# Fitting a nanobody to the strands of a YD repeat protein

A protein surface that mixes grease with charge poses an awkward chemical problem. On this YD repeat-containing protein from Pseudomonas, the site consisted mostly of β-strands, with leucines and aromatic rings lying among aspartates and glutamates. A binder had to cover the oily side chains without stranding the acidic ones away from water or a hydrogen-bond partner.

The target sequence: MAALAQVCTEGGHYRWQTLGDKPRVVEHWTSDGEHYHFRYDLDSRTSWATDVLGRELEVRYNADHRVVASRDYGGERYAIELDEHGNMVGLTLPDGNRLQFKYDEFSRLLEETDPLGRKTTYEYHHLTTLVTQVSYPDGSTWRARYDDKGNLLAEFDALGQMTDT

The starting nanobody: QVQLVESGGGLVQAGGSLRLSCGASGTIAGFIFLGWYRQASGKQRELVASIISSGYTYYADSVKGRFTISRDNAKNTVYLQMNSLKPEDTAVYYCKALKPSSTLLFSYWGQGTQVTVSS

Computed backbone of the complex, before any changes:
Amino acid sequence: MAALAQVCTEGGHYRWQTLGDKPRVVEHWTSDGEHYHFRYDLDSRTSWATDVLGRELEVRYNADHRVVASRDYGGERYAIELDEHGNMVGLTLPDGNRLQFKYDEFSRLLEETDPLGRKTTYEYHHLTTLVTQVSYPDGSTWRARYDDKGNLLAEFDALGQMTDT
Amino acid sequence: QVQLVESGGGLVQAGGSLRLSCGASGTIAGFIFLGWYRQASGKQRELVASIISSGYTYYADSVKGRFTISRDNAKNTVYLQMNSLKPEDTAVYYCKALKPSSTLLFSYWGQGTQVTVSS
Repeated sequence: MAALAQVCTEGGHYRWQTLGDKPRVVEHWTSDGEHYHFRYDLDSRTSWATDVLGRELEVRYNADHRVVASRDYGGERYAIELDEHGNMVGLTLPDGNRLQFKYDEFSRLLEETDPLGRKTTYEYHHLTTLVTQVSYPDGSTWRARYDDKGNLLAEFDALGQMTDT
Repeated sequence: QVQLVESGGGLVQAGGSLRLSCGASGTIAGFIFLGWYRQASGKQRELVASIISSGYTYYADSVKGRFTISRDNAKNTVYLQMNSLKPEDTAVYYCKALKPSSTLLFSYWGQGTQVTVSS
């Protein structure tokens, strides 16, 4: 399997390794500098993601190998709901409030729904994960433009004013 | 690698004000949650205020009406304006951000900034 060939500039890269009877992600990194290594304890249905600073996220799975909870390196716990494609469609925050999410066929975030049912939507540059527009519930937007290499050329606030690039 | 750095803490008299800043090394536009936590000596860390992508805010009852969270996406900074400070607000204050990937939820914590409110 060519584990590193499936991603765009912002979508990330994955490396798989067979652990037990299944391939499992052991490394993930993105062009914006996120880099994680994963380890697994199949008996306890627990895995860990560790970044380059040694900060560790703990993830719990159910019997069907779906993520159901996580604990960040500051000790805070989250309840997580995944769809059949492994996208996080629900998140319960520490205060008990719930966020909901929808994705396109490329697993890019299209829509967030807040605890009051208000929606924030996202648009992307072509087939990349570079966000070109965020539309907030009040009708305001944040927009960005990129060159062909994915470098940020400009961003615009809700008033259409260009900010630092 | 995304990093969060708090600033603006210090010693202040009761009734005074402070503004905490949390700067990010990358854009905060992709973060679904930005929040401020505090931990007083001998106590558990508690969520003080948060703001999510939609602008929805949360405030702990102990700070409601006195503290205001805001964000400036152009400066990649989250602010906590703390007014009418009380000795009970003395704590280390941490900022936190959540960034979803399609299959993972990444969280980032700052190192903290001390706020001390004298009587």

Nothing was measured: every structure and outcome here is a computer prediction. Numbering runs sequentially along each chain and follows no antibody scheme. Each mutant carried two nanobody mutations and was compared with the template, the best design up to that point.

## CDR2 and its neighbours

The first mutant combined Y56L in CDR2 with L104H in CDR3. Y56 had rested on target D114, P115 and L116, and L104 on target F38. The mutant ranked level with the template, which stayed in place. The nanobody shifted, L56 kept only target P115, and H104 grazed target Q6. New packing of S102 on target Y103 may have offset the losses.

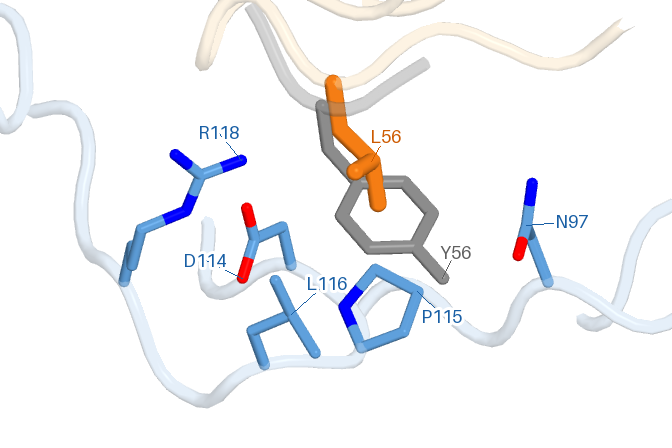
Y56L near target D114, P115 and L116, with the old side chain gray, the new one orange and target residues blue. Here and below, any dashes link polar atoms that lie close in one sampled model; some don't hold up in repeat predictions, and the text doesn't count them.

S50V and G55S changed two small CDR2 residues that had just brushed target D95 and R118, respectively. This pair was predicted to bind more weakly. No reliable binding pose emerged, and such faint original contacts offered little explanation.

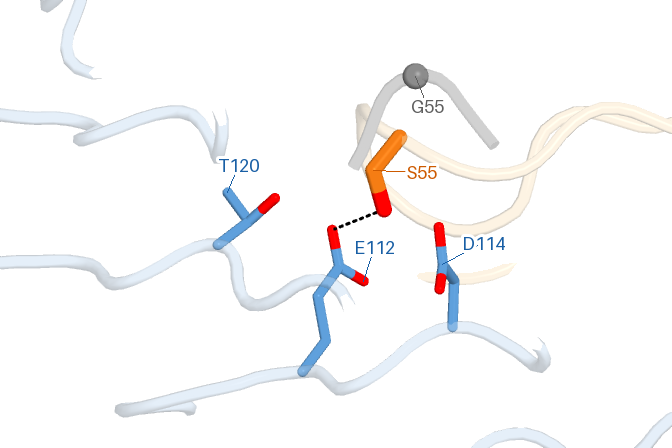
G55S with target E112, D114 and T120.

Next came I32L and S54Y. In CDR1, I32 had packed against target F101 and E112, while S54 had hydrogen-bonded to target D114 and touched P137. The mutant ranked lower and could not be placed with confidence. A tyrosine probably could not reproduce serine's short reach to the carboxylate, though the reshaped side chain at 32 may also have mattered.

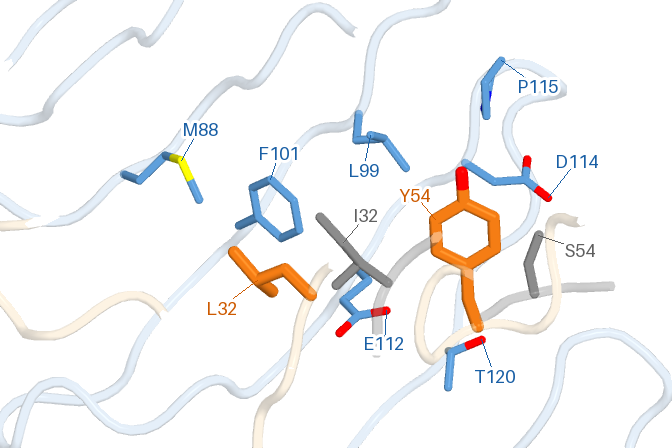
S54Y and I32L among target L99, F101, E112 and D114.

Y58K replaced a ring lying on target D95, and L105W enlarged a leucine lying on target Y78 and L91. Weaker binding was predicted, with no dependable pose. Lysine might have seemed a natural partner for aspartate, but any benefit was perhaps outweighed by losing the ring or crowding in a tryptophan.

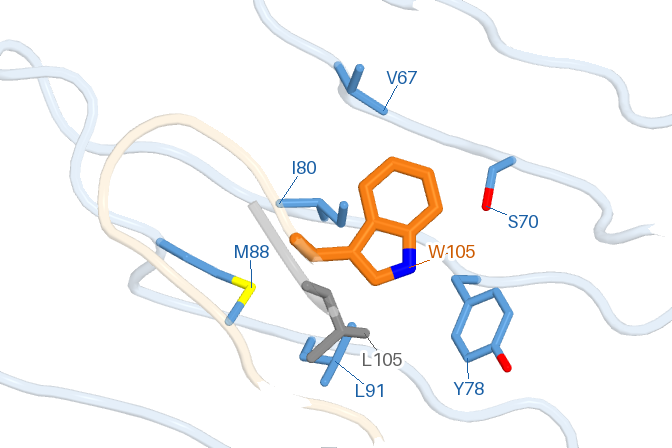
L105W beside target Y78, I80, M88 and L91.

I52N was paired with S107T. I52 had leaned on target D114, and S107 had hydrogen-bonded to target D72. The result ranked below the template, and its placement was uncertain. Asparagine gave up a nonpolar surface, while threonine added a branch close to the backbone; either could have spoiled a close fit.

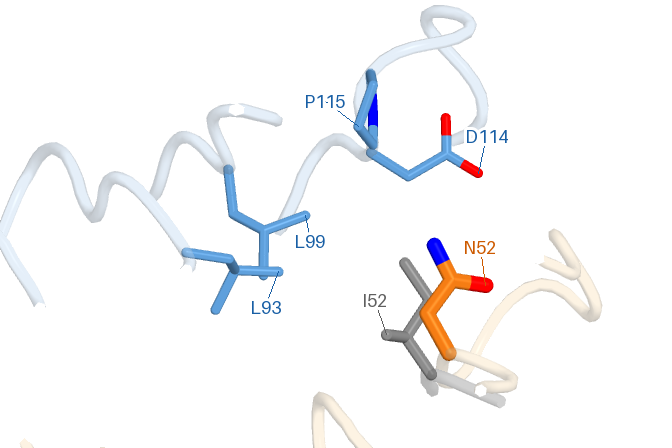
I52N with target L93, L99, D114 and P115.

## CDR3 along the strands

L104V shortened the residue on target F38, and Y108P removed a ring that had skimmed target E34, Y36, R55 and Y73. The mutant was predicted to bind more weakly and lacked a convincing pose. Proline restricts the backbone and has no amide hydrogen, so it may have distorted the end of CDR3, although valine could have contributed.

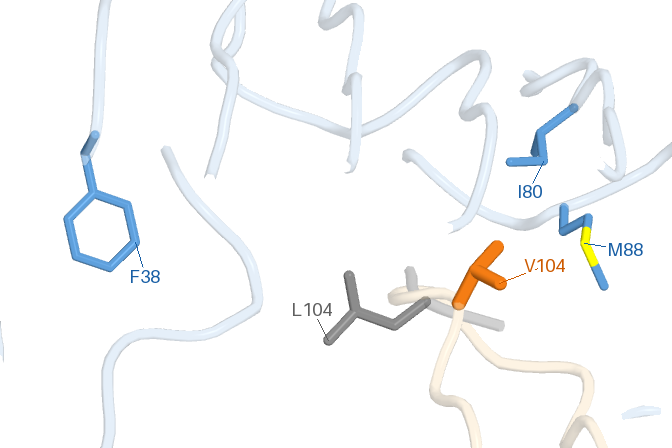
L104V near target F38, I80 and M88.

S54N and L105M revisited the serine bonded to target D114 and the leucine on target Y78 and L91. These modest changes ranked lower, leaving the binding geometry unresolved. Asparagine can donate a hydrogen bond, but like tyrosine it may have been too long for position 54. Methionine's share could not be separated.

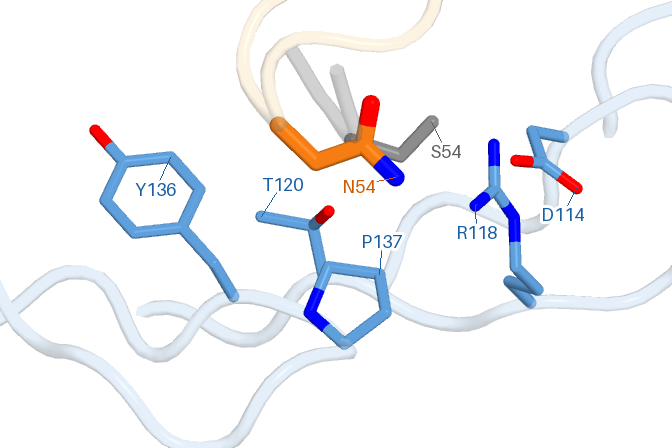
S54N overlaid on the template's pose, with target D114, R118, T120 and P137.

T103S and L105A each trimmed a CDR3 side chain. T103 had hardly reached target G86, whereas L105 had sat against target Y78 and L91. This mutant was predicted to bind more tightly and became the template. S103 settled on target L82, and A105 only skimmed target L57, M88 and L91. Nearby, F106 gained target A49 and L57, and framework W109 gained target E76. Together, the smaller residues may have let the loop seat its larger ones better.

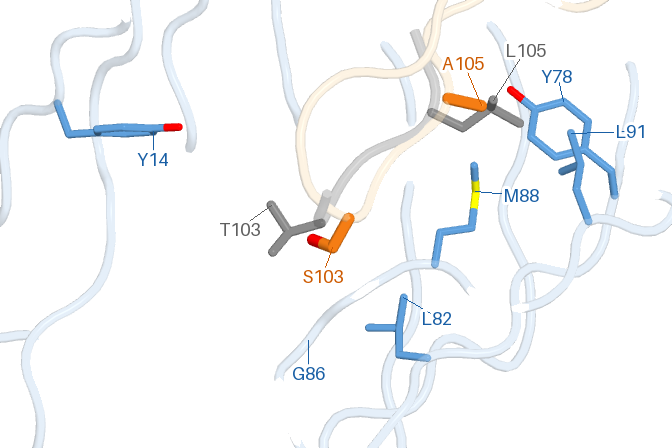
T103S and L105A with target Y78, L82, G86, M88 and L91.

L104Y and F106Y put hydroxyl-bearing rings where L104 now touched target V59 and F106 covered target Y36, A49 and L57. The pair ranked lower. Y104 hydrogen-bonded to target S70 and packed on V7, V67 and I80, while Y106 moved to target V7 and the backbone of Q6. S103 lost its packing, and the nanobody's N-terminus lost target V52 and R55. The new hydrogen bonds apparently did not repay leaving the original hydrophobic patch.

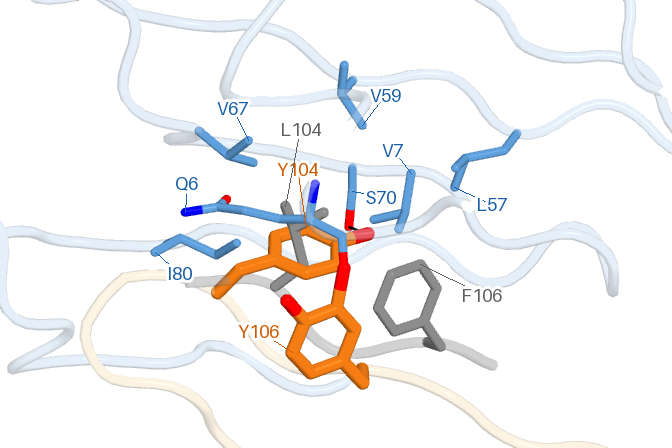
L104Y and F106Y among target Q6, V7, L57, V59 and S70.

## Across the three loops

In CDR1, G30D altered a glycine with no stable target contact, and F33N replaced a ring on target L93. Predicted binding was essentially unchanged, so the template was kept. D30 found no partner, N33 barely reached target L93, and the N-terminal contacts with target V52 and R55 lapsed, as did F106's with target Y36. The ring at 33 seemed dispensable, at least in this combination.

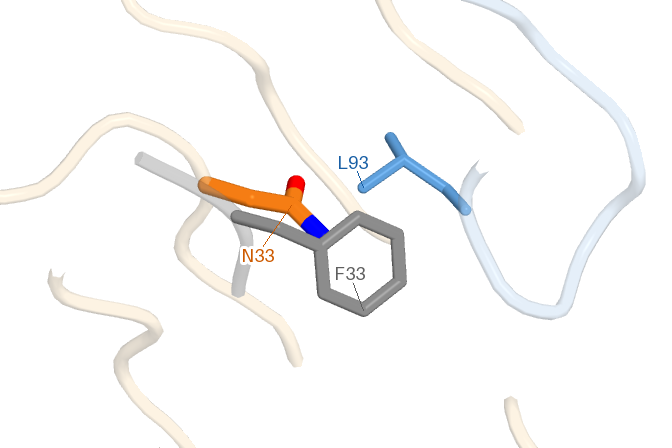
F33N next to target L93.

S101N changed a CDR3 serine with no lasting contact, while S107A removed the hydroxyl bonded to target D72. The mutant ranked higher, and both mutations were carried forward. N101 lightly touched target H28, and A107 still packed on target D72. These contacts did not explain the gain, but suggested that smallness mattered more at 107 than a hydrogen bond.

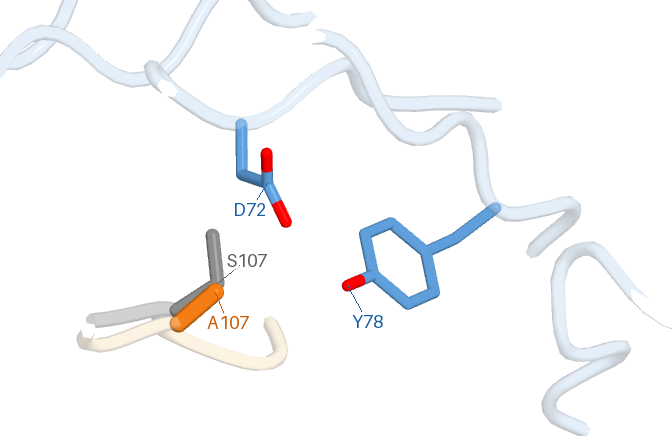
S107A beside target D72 and Y78.

Y56H came with S102K. In this template Y56 lay on target L116, and the backbone of S102 hydrogen-bonded to that of target M88. The prediction was for weaker binding. K102 preserved the backbone bond, but H56 only brushed target N97, L116 and R118. The nanobody shifted, bringing S103 and L104 to target Q6 and releasing its N-terminus from target V52, L53 and R55. That trade may have been the cost.

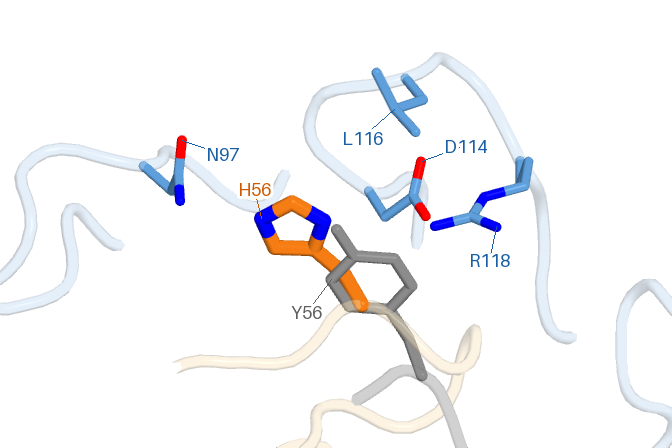
Y56H with target N97, D114, L116 and R118.

I52M and L98Y exchanged the aliphatic residues resting on target D114 and Y78, respectively. This mutant ranked far lower. M52 moved to target L99, Y98 held no stable contact, and the shifted nanobody lost the same N-terminal contacts. New ones, including a hydrogen bond from Y56 to target N97, did not compensate. The original shapes probably helped hold the loops in register.

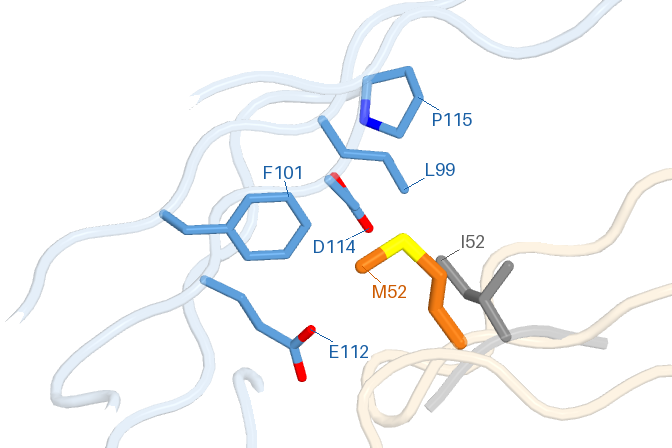
I52M among target L99, F101, E112 and D114.

N101D and S102W altered neighbours that had grazed target H28 and bonded to the backbone of target M88. Binding was predicted to be much weaker. D101 had no steady partner, and W102 packed on target M88 without the backbone bond. The pose moved and the N-terminal contacts fell away. A bulky indole may have displaced the loop, and an added negative charge may have suited this acidic surface poorly.

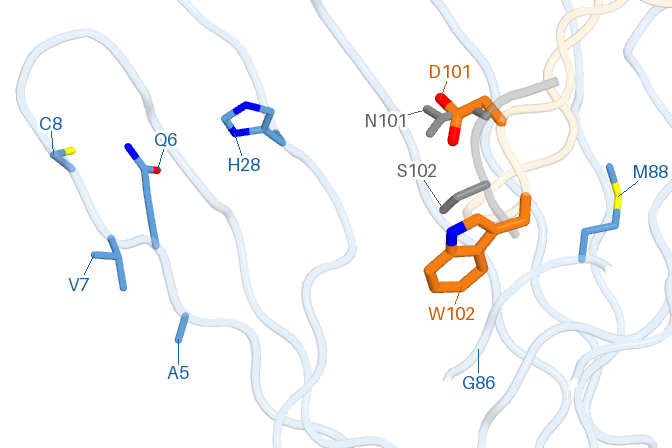
S102W and N101D near target H28, G86 and M88.

Y56D replaced the ring on target L116, and A107Y enlarged the alanine on target D72. The mutant fell far down the ranking, with no trustworthy pose. Aspartate at 56 could have been repelled by target D114, and a tyrosine at 107 probably lacked room, in keeping with the earlier threonine result.

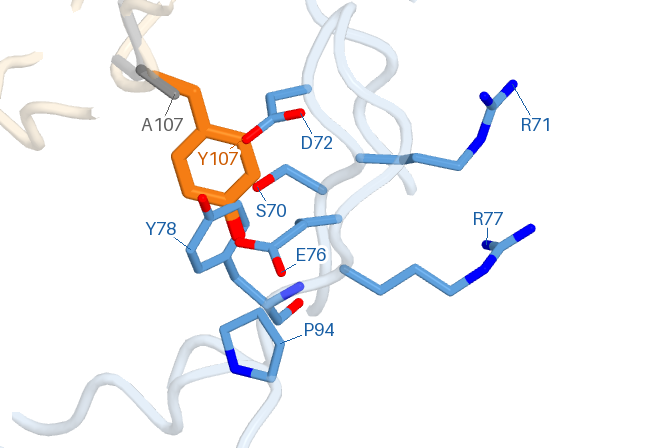
A107Y overlaid on the template's pose, with target D72, E76 and Y78.

## Around target M88 and L91

F31M changed a CDR1 residue with no persistent contact, and A105L restored leucine where alanine now packed on target L91. The ranking barely moved, and the template was retained. M31 stayed unengaged. L105 regained target Y78 alongside L91, but S102 lost its backbone bond and L104 lost target V67. Leucine and alanine thus looked like comparable compromises, cautioning against crediting the earlier gain to L105A alone.

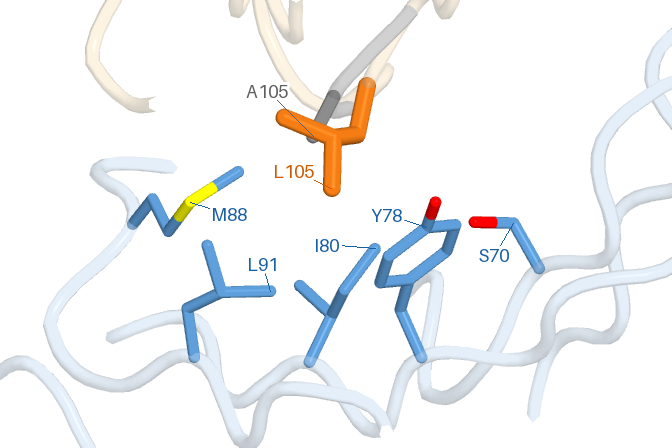
A105L with target Y78, I80, M88 and L91.

P100W replaced a proline just within reach of target M88. Its partner, Y108L, removed a tyrosine that now hydrogen-bonded to target Y36 and packed on R55. The mutant was predicted to bind far more weakly and gave no credible pose. Tryptophan may have been too large, and leucine could not supply the tyrosine's hydrogen bond.

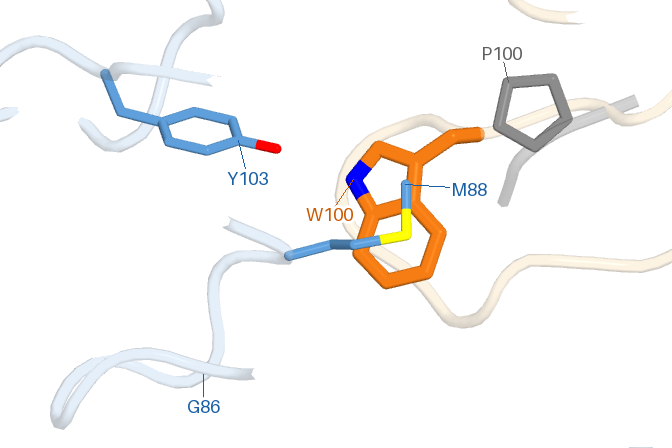
P100W near target G86, M88 and Y103.

G30T and P100L added bulk at the unengaged CDR1 glycine and at the proline skimming target M88. The mutant was predicted to bind more tightly and became the template. T30 packed on target V131, and L100 nestled against target M88, F101 and L109. A29, I32 and S53 gained packing on target W142, E112 and T120, respectively, although K96 lost its salt bridge to target E76. Covering more nonpolar surface probably outweighed that loss, with credit possibly belonging to either mutation or both.

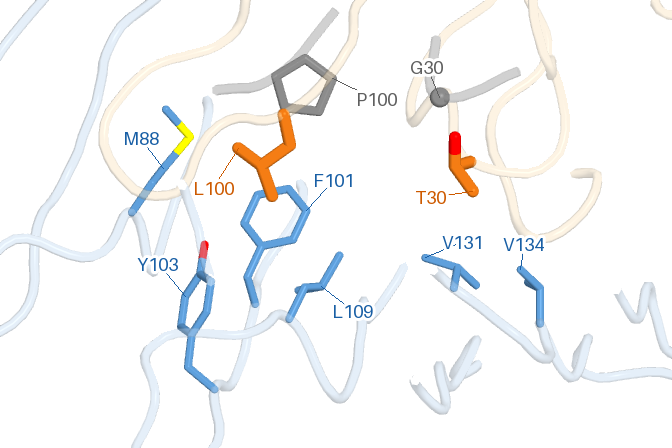
P100L and G30T with target M88, F101, L109 and V131.

## The whole interface

That mutant was the best overall, carrying G30T, P100L, S101N, T103S, L105A and S107A. It ranked far above the starting nanobody, and its interface was predicted with confidence.

The final sequence: QVQLVESGGGLVQAGGSLRLSCGASGTIATFIFLGWYRQASGKQRELVASIISSGYTYYADSVKGRFTISRDNAKNTVYLQMNSLKPEDTAVYYCKALKLNSSLAFAYWGQGTQVTVSS

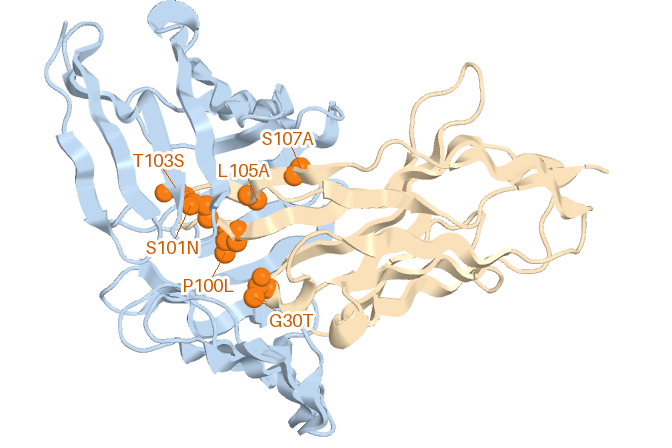
The final complex, with the target pale blue, the nanobody pale orange and side chains that differ from the start as orange spheres.

## What this target wants

The predictions favored nonpolar side chains of the right size over the target's hydrophobic patches: L100 on target M88, F101 and L109; L104 and F106 around target L57; L98 on target Y78; and I32 on target F101. Threonine at 30 extended that coverage to target V131. Small residues were favored at 102, 103 and 107, while 105 accepted alanine or leucine.

The target's acidic groups were met by serines at 53 and 54, bonded to target E112 and D114, with I52 packed alongside. K96 and W109 engaged target D72, and Y37 engaged target E76. Y108 bonded to target Y36, and the nanobody's N-terminus lay along target V52, L53 and R55, contacts that several lower-ranked mutants lost. S53, K96, W109, Y37 and the N-terminus were never mutated, so their importance was inferred from the models.

Because mutations came in pairs, the warnings apply to combinations. The predictions disfavored mutants that enlarged 54 or 107, replaced I52 or Y108, put tryptophan at 100, 102 or 105, added tyrosine at 98, 104 or 106, or placed aspartate at 56 or 101. They favored filling nonpolar gaps with moderate side chains and keeping residues compact beside the target's carboxylates.